Antibody Fv variants designed against a DUF3870 domain-containing protein

The target was a DUF3870 domain-containing protein from Bacillota: MEPFEIFISGYAKLPMGTTAEELYKVIAVGILVDKNTGEILDADCTLVTSVAKNLVNKLLVGKNILRFEEIEKAINERYFGTVKKSLISSIKKCHDKLKIILEEGPVEV

The starting Fv, numbered sequentially along its heavy (H:) and light (L:) chains, was: VH: QVQLQQWGAGLLKPSETLSLTCAVYGGSLSNYYWSWIRQPPGKGLEWIGEINHSGFTSYNPSLKSRVTMSVDTSKNQFSLKVSSVTAADTAVYFCARSSTSNPIMDVWGKGTTVTVSS VL: QSVLTQPPSASGTPGQRVSISCSGSSSKRRFAAVWWYQQLPGTAPKLLIFNNNKRPSGVPDRFSGSKSGTSASLAISGLRSEDEADYYCAAFDFITNEVVFGTGTKVTVL

Folding the sequences together gives this model.
């Protein structure tokens, strides 16, 4: 694992009809990212079926998380499963987190 | 080895539409962005925009209102149109291949000189 | 909108080291990776450095790149007459979603 590889995760609430606990009513997307480029090196999510998780991985790996509009279009064109809006929102959170990390720079003590 | 060949009209009058085409040899349009870049005489490089094989585009905001790109997967080609040209659009126009993860332009066409007369 | 500023020219004698800066106009980082192109007279640009400091196959190791904060640099060590060219940095501006080229630097070998 290279020193520039970082893990970023994003969460979004699922549209549920029950009064269940908040934590298990979310979808999460995790990405391994090159912080110097924004390239997505690996991706996973909390969708139920392995086919759905594998598709999300295939749609994300090799793309740049900073180019969110391309990712959003790819998911809209290829993913017809449940909770698509929440899936997109969780990926948007990963995008937003990397932007914040980059904008604040390597100001470390 | 991927090669790009480009062509189009080299002499235009003001208000006409510039139209350029780039053909991809030795590779597929898939898994890449396909870019247009221009260089006015004696000036620097200016990115015009990019398109992928499914037709997703990103354009330079200063040119966006006048620029249209398209892809023809059956011919393995992509194209640029710039409407309402003026003398400011006189430049050498390059097509290029870039990666989807990073817009690294690793293969370039030879360029097409476009002159907008008065 | 975004501007990557380079010095308009740089020069050296054969064997010298020449450095070219590439700076964003904002105090905050809006670029992740920087890459560099060499443009010999009358030709299309050629990729020289990508992802800040990596060389494509066929590019000599006397070309090196670096990035710190909002600035990047290209260094040419052991300057040769064939290095006389225009050099452009480039980056993806993740605020405006556009590729930005630097203003360009003409390198002259004296």
């Amino acid at each position: 694992m290279e020193p520039f590889e970082i893990f970023i995760s994003g969460y979004a609430k699922l549209p549920m009809g029950t009064t269940a606990e908040e934590l298990y009513k979310v979808i999460a997307v995790g990405i391994l990212v090159d912080k110097n480029t924004g390239e997505i090196l690996d991706a996973d999510c909390t969708l139920v079926t392995s086919v759905a998780k594998n598709l999300v991985n295939k749609l994300l790996v090799g793309k740049n998380i900073l180019r969110f509009e391309e990712i959003e279009k790819a998911i809209n064109e290829r993913y017809f499963g449940t909770v698509k809006k929440s899936l997109i929102s969780s990926i948007k959170k990963c995008h937003d987190k990397l932007k914040i990390i980059l904008e604040e720079g390597p100001v470390e003590v | 080895q991927v090669q790009l060949q480009q062509w189009g009209a080299g002499l235009l009058k003001p208000s006409e539409t510039l139209s350029l085409t780039c053909a991809v040899y030795g590779g597929s349009l898939s898994n890449y962005y396909w870019s247009w870049i221009r260089q006015p005489p004696g000036k620097g490089l200016e990115w015009i925009g990019e398109i992928n094989h499914s037709g997703f585009t990103s354009y330079n905001p200063s040119l966006k209102s006048r620029v249209t790109m398209s892809v023809d997967t059956s011919k393995n080609q992509f194209s640029l149109k710039v409407s309402s040209v003026t003398a400011a659009d006189t430049a050498v126009y390059f097509c290029a291949r870039s990666s989807t993860s990073n817009p690294i332009m690793d293969v370039w066409g030879k360029g097409t000189t476009v002159t907008v007369s008065s | 909108q975004s501007v990557l500023t380079q010095p308009p020219s740089a020069s050296g004698t054969p064997g010298q080291r020449v450095s070219i800066s590439c700076s964003g106009s904002s105090s905050k980082r809006r670029f992740a990776a920087v890459w560099w192109y060499q443009q010999l007279p009358g030709t299309a640009p050629k990729l020289l450095i990508f992802n800040n400091n990596k060389r494509p196959s066929g590019v000599p190791d006397r070309f090196s790149g670096s990035k710190s904060g909002t600035s990047a640099s290209l260094a040419i060590s052991g300057l040769r007459s064939e290095d006389e060219a225009d050099y452009y940095c480039a980056a993806f501006d993740f605020i405006t979603n556009e590729v930005v080229f630097g203003t360009g630097t003409k390198v002259t070998v004296l």

All structures and outcomes described here were computed, and none has been tested experimentally.

The first step made the replacement H:S101N in CDR-H3, where the serine lay against target E39 and hydrogen bonded through its backbone to target N64 (target residues carry no prefix). The variant ranked lower than the starting design, which remained the parent. It could not be placed reliably on the target, though one possibility is that the larger amide crowded this site.

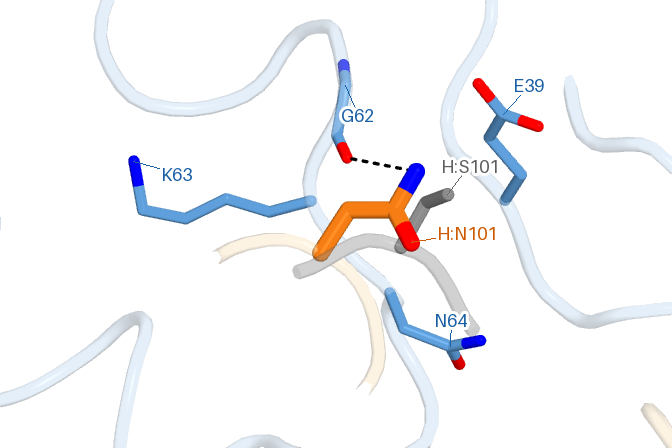
H:S101N is shown with the old side chain in gray, the new one in orange and target E39, G62, K63 and N64 in blue. Dashes in these pictures mark polar contacts in a single prediction; only those that persist from model to model count as bonds in the text.

The second step combined H:F56Y/H:S101D/L:N97F. Besides the serine at E39, it altered a phenylalanine resting on E69, E70 and K73 and an asparagine that grazed L66 and E69. The combination was predicted to diminish binding greatly and gave no dependable pose. An aspartate near E39 may have been repelled, but the other replacements could also have contributed.

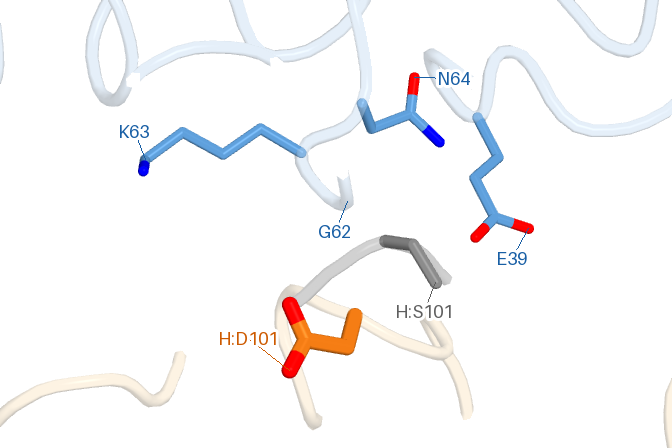
H:S101D is shown beside target E39, G62, K63 and N64.

Next came H:S54R/H:S99M/L:A33D. The serines had only marginal contact, with K73 and R67 respectively, whereas L:A33 sat against T37 and shared a backbone-to-backbone hydrogen bond with N36. This variant ranked far below the parent, and its placement was uncertain. A carboxylate could be costly to bury where two backbones meet, although that effect was not isolated.

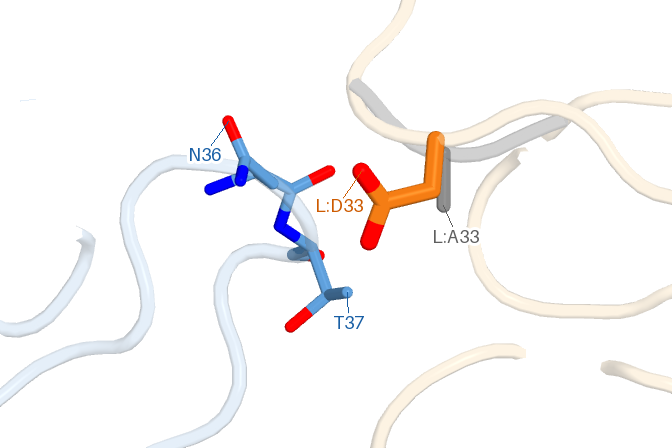
L:A33D is shown near target N36 and T37, with the variant superimposed on the parent's pose.

Step four, L:R29W/L:F94Y, changed an arginine lying along L102, G105 and P106 and a phenylalanine nestled among L66, K99, L102 and E103. Predicted binding was sharply diminished. Without a trustworthy model of the complex, the loss could not be traced to either the bulky indole or the added hydroxyl.

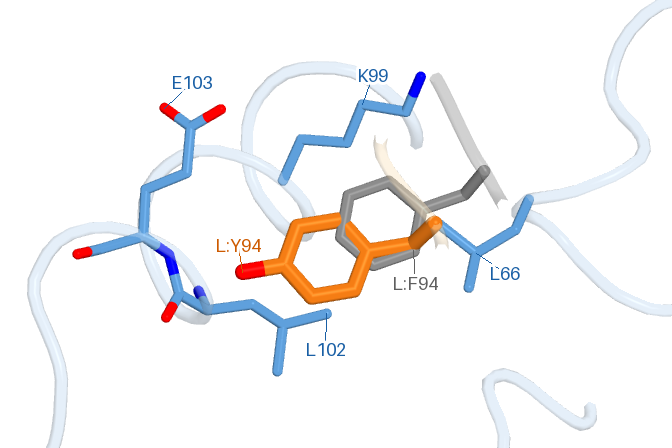
L:F94Y is shown with target L66, K99, L102 and E103.

In step five, H:S101D alone replaced the serine that contacted E39 and N64. It ranked far lower than the parent and yielded no reliable pose. The aspartate was therefore enough to cause a large loss like that of step two. Because the similarly sized asparagine had cost less, repulsion from E39 probably added to any crowding.

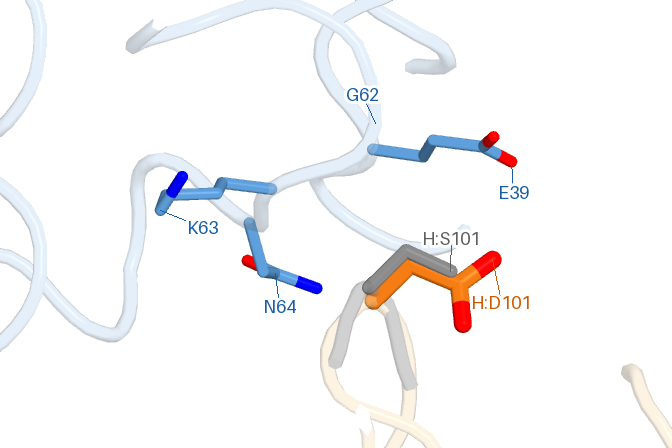
H:S101D is shown next to target E39 and the G62–N64 loop segment.

Step six, H:S101A, removed the hydroxyl from the same serine beside E39. The ranking was essentially unchanged, and the parent was kept. Alanine preserved the E39 contact and the backbone hydrogen bond to N64, while the H:T100 backbone gained a bond to R67. The position apparently depended more on small size than on the hydroxyl.

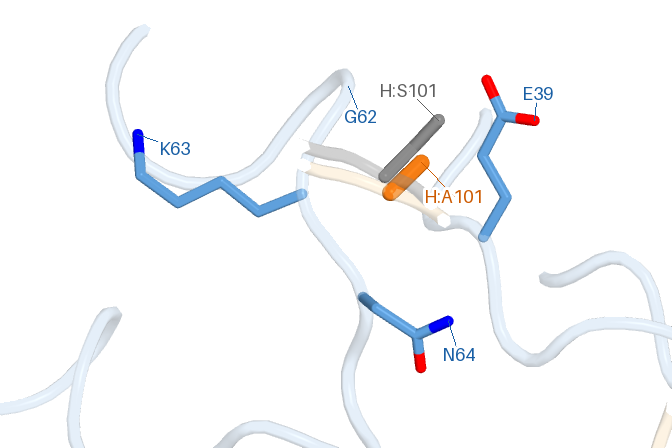
H:S101A is shown with target E39, G62, K63 and N64.

Step seven introduced L:R29K/L:F94V at the two light-chain residues that both leaned on L102. The pair ranked lower, and no binding geometry could be assigned with confidence. Valine may have been too short to fill the phenylalanine's space, or lysine a poor substitute for the flat guanidinium group, but the two effects were not separated.

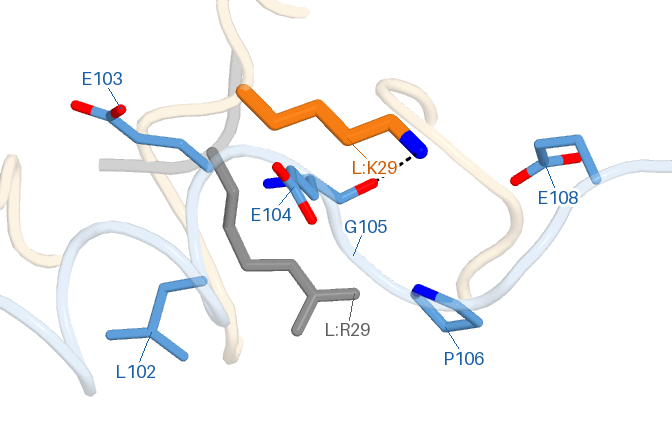
L:R29K is shown alongside target L102–P106 and E108.

Step eight made the replacement H:P103F in CDR-H3, where the proline only brushed R67. It was predicted to boost binding greatly, and the variant became the parent. The phenylalanine packed against N64, L66 and R67, and the backbones of H:S99, H:T100 and H:N102 gained hydrogen bonds to R67, although H:F56 lost its packing against K73. The ring probably covered nonpolar surface that proline could not reach, and removing proline's constraint may have let the loop settle around the arginine.

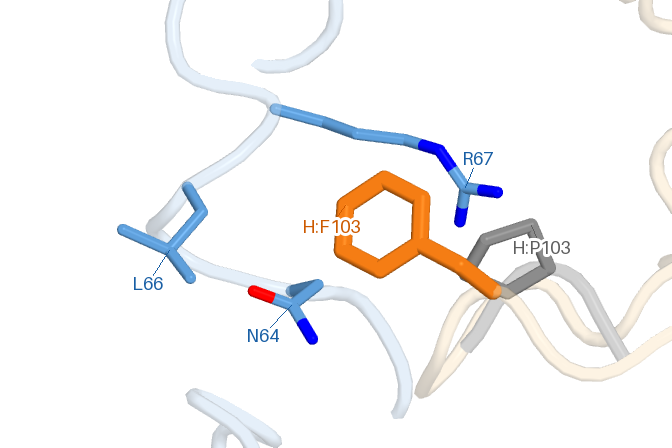
H:P103F is shown with target N64, L66 and R67.

The ninth step, H:S99D/H:F103Q, exchanged that ring, seated on N64, L66 and R67, and a serine whose backbone bonded to R67. The variant ranked far below the new parent. Glutamine retained only the R67 contact, and aspartate found no stable partner. H:T100 and H:N102 also lost their bonds to R67, while some packing returned elsewhere, including H:F56 on K73. This was consistent with the aromatic ring supporting the loop, although the aspartate may have disturbed it too.

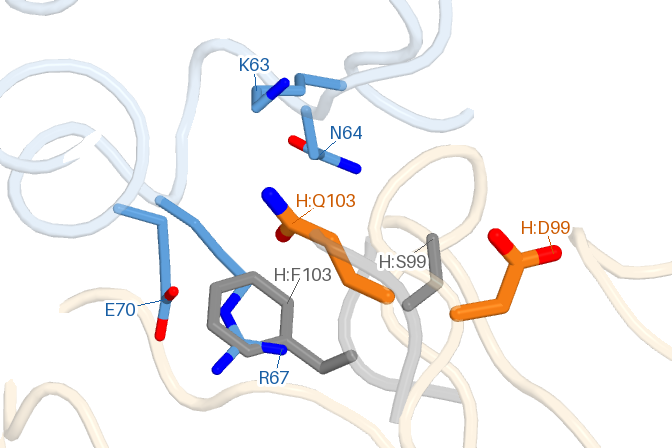
H:S99D/H:F103Q is shown near target K63, N64, R67 and E70, with the parent superimposed on the variant's pose.

In step ten, L:R29H replaced an arginine that now touched L102, E103 and G105 and hydrogen bonded to the P106 backbone. Predicted binding stayed about level, and the replacement was not retained. Histidine made no persistent target contact, while the H:S54 backbone acquired a hydrogen bond to K73. The arginine's contacts thus seemed to be of modest value, or readily offset.

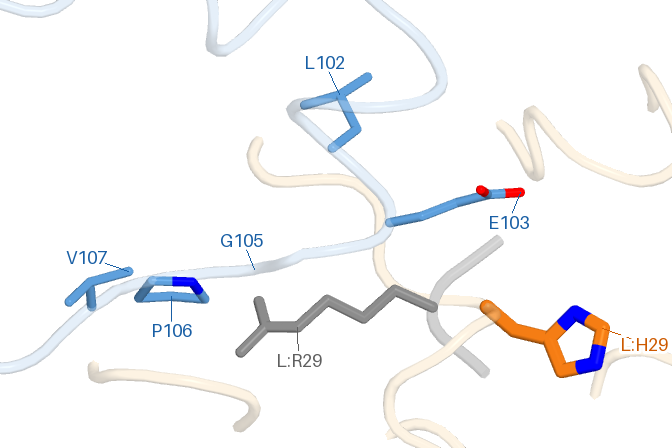
L:R29H is shown with target L102, E103, G105, P106 and V107.

Step eleven, H:G55K, added a long, charged side chain at a CDR-H2 glycine that had no steady contact with the target. It ranked about equal to the parent, which was kept. The bond between H:S54 and K73 appeared again, but the lysine did not engage the target, presumably because it stayed in solvent.

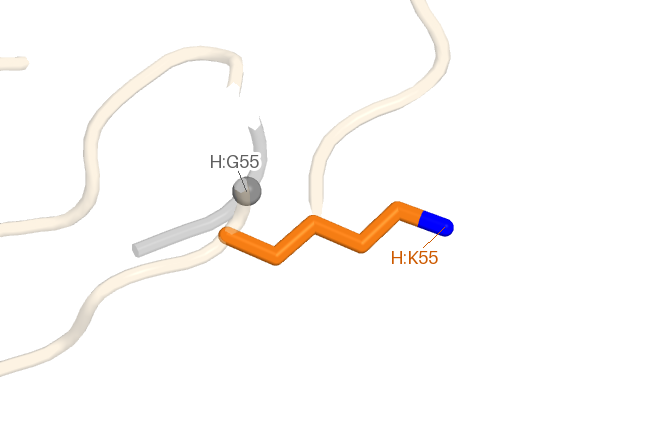
H:G55K is shown with no target residue near enough to be drawn.

Step twelve combined H:S54Q/L:F92M/L:F94W. In the parent, H:S54 skimmed K73, L:F92 rested on L66, and L:F94 contacted K99, L102 and E103, with a backbone hydrogen bond to K99. Together the replacements were predicted to diminish binding. Glutamine made only glancing contact with E70, K73 and E77, and methionine scarcely reached L66. Tryptophan kept the K99 bond but packed against T37, L66 and L102, and H:F56 regained K73. Looser packing at L:92 or the shifted ring at L:94 could have been responsible.

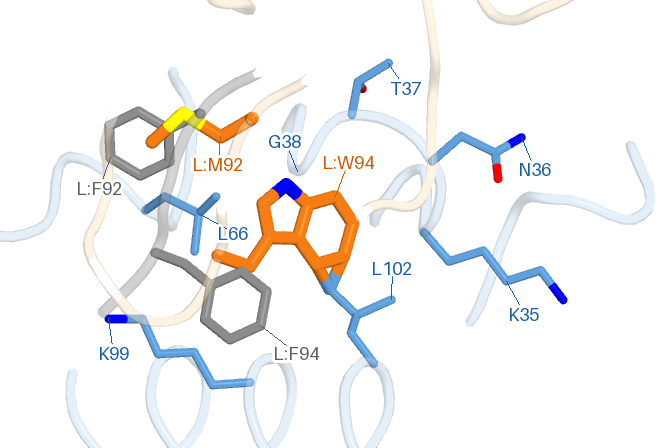
L:F92M/L:F94W is shown among target K35–G38, L66, K99 and L102.

In step thirteen, H:N102D/H:F103R changed an asparagine bonded through its backbone to R67 and the phenylalanine covering N64, L66 and R67. The variant ranked much lower and had no credible pose. An arginine beside R67 would be expected to bring repulsion and forfeit the ring's packing, though the aspartate's share of the loss was unknown.

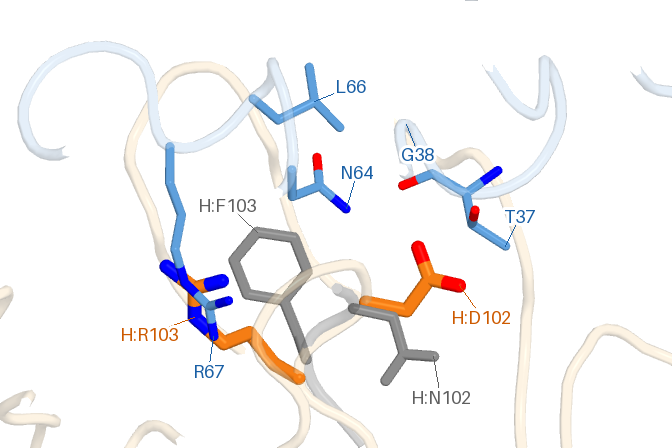
H:N102D/H:F103R is shown near target T37, G38, N64, L66 and R67, with the variant overlaid on the parent's pose.

Step fourteen paired H:F56I/H:S101G. The phenylalanine lay on E69 and E70, and the serine still contacted E39 and bonded to N64. This variant ranked higher and was carried forward as the parent. Isoleucine touched E69, E70 and K73, and H:S54 also packed against K73. Glycine gave up the E39 contact, kept the N64 bond and added a backbone-to-backbone hydrogen bond with G62. A closer approach by glycine would fit the earlier results at H:101, but the isoleucine may equally have supplied the gain.

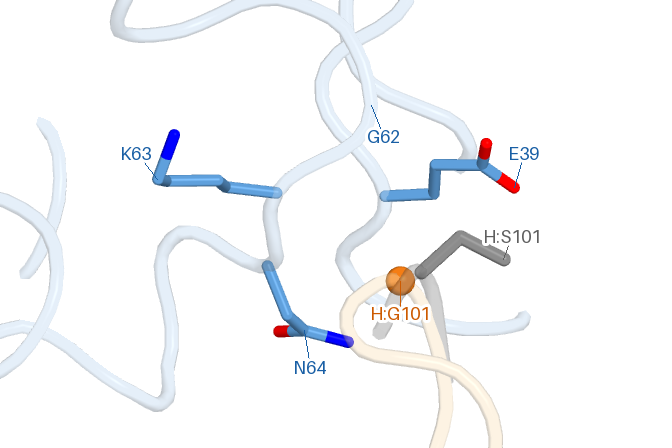
H:S101G is shown beside target E39, G62, K63 and N64.

Step fifteen tested H:Y33W/H:S98D. The tyrosine lay against R67 and E70 and hydrogen bonded to E70, while the serine hardly reached R67. The pair was predicted to diminish binding greatly. Yet tryptophan reproduced the tyrosine's contacts, aspartate formed a salt bridge with R67, and new hydrogen bonds linked H:N52 to E70 and the H:G101 backbone to R67. Against this, H:S99 and H:T100 lost their backbone bonds to R67, and H:G101 lost its bond to G62. Rearranging CDR-H3 may have cost more than the salt bridge returned, although the contacts did not settle the cause.

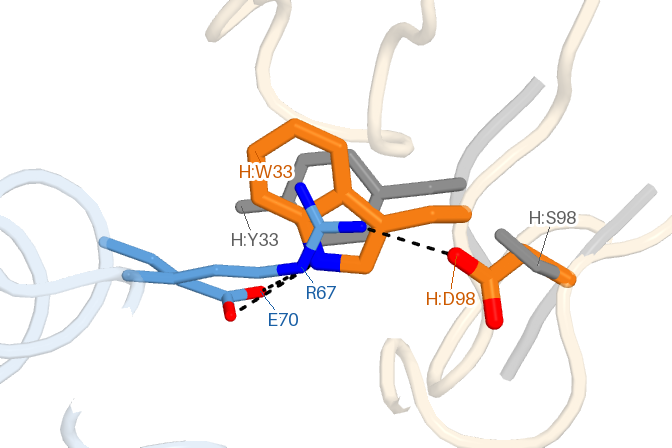
H:Y33W/H:S98D is shown with target R67 and E70.

Step sixteen introduced H:M105L/L:A32L/L:F94Y. The methionine had no lasting target contact, the alanine touched N36 and L102, and the phenylalanine lay against L66, L102 and E103, with its backbone bonded to K99. The combination ranked higher than the parent and was retained. H:L105 stayed clear of the target, whereas L:L32 reached T37, L66 and L102. L:Y94 kept the phenylalanine's contacts and added hydrogen bonds to the backbones of L102 and E103. Fuller nonpolar packing and a hydroxyl capping the helix end were plausible causes, but neither was isolated. L:F94Y had also featured in the large loss of step four, which may therefore have reflected L:R29W or the earlier parent.

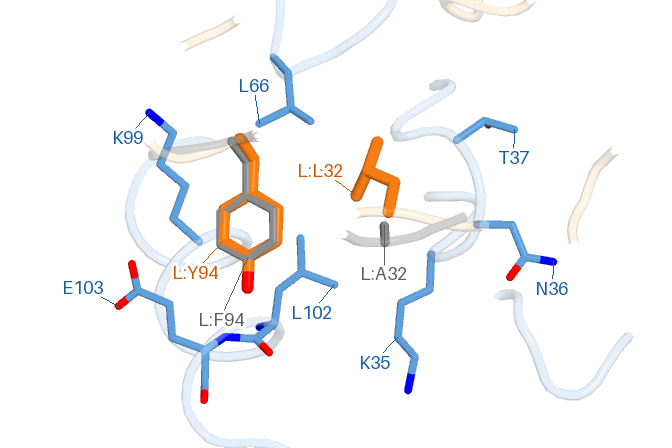
L:A32L/L:F94Y is shown among target K35–T37, L66, K99, L102 and E103.

The best design overall carried H:F56I/H:S101G/H:P103F/H:M105L/L:A32L/L:F94Y, ranked far higher than the start and had a confidently modelled interface. Its sequence was: VH: QVQLQQWGAGLLKPSETLSLTCAVYGGSLSNYYWSWIRQPPGKGLEWIGEINHSGITSYNPSLKSRVTMSVDTSKNQFSLKVSSVTAADTAVYFCARSSTGNFILDVWGKGTTVTVSS VL: QSVLTQPPSASGTPGQRVSISCSGSSSKRRFLAVWWYQQLPGTAPKLLIFNNNKRPSGVPDRFSGSKSGTSASLAISGLRSEDEADYYCAAFDYITNEVVFGTGTKVTVL

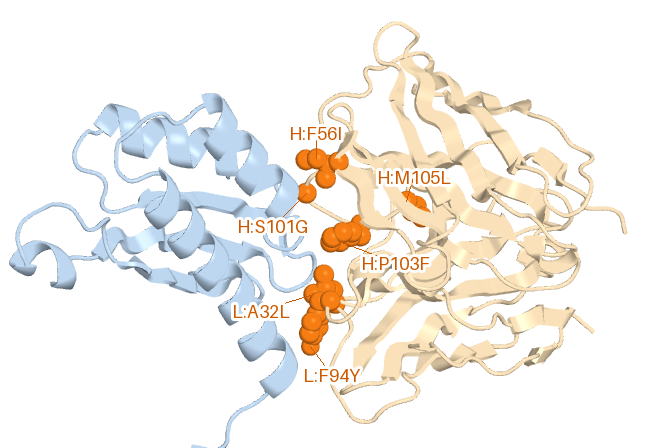
The whole final complex is shown with the target in pale blue, the binder in pale orange and the side chains that differ from the start as orange spheres.

Taken together, the predictions favored a binder organized around target R67. In the best design, this arginine formed a salt bridge with H:E50 and hydrogen bonds with H:S98 and the backbones of H:S99, H:T100 and H:N102. A nonpolar aromatic ring at H:103, covering N64, L66 and R67, gave the only gain attributable to a single replacement. H:101 favored a very small residue, with glycine bonding to both G62 and N64. On the neighboring helix, H:Y33 and H:T100 hydrogen bonded to E70, and a hydrophobic side chain at H:56 lay across E69, E70 and K73. The light chain covered the patch around L66 and L102 with leucine at L:32, phenylalanine at L:92 and tyrosine at L:94, while L:A33 paired with the N36 backbone. L:29 and H:55 each tolerated the one replacement tested there alone.

The predictions disfavored asparagine and especially aspartate at H:101, beside E39. On the weaker evidence of combined replacements, they also argued against polar or charged residues at H:103, an acid at L:33, and changes that disturbed the CDR-H3 backbone bonds to R67, even when a salt bridge was gained in exchange.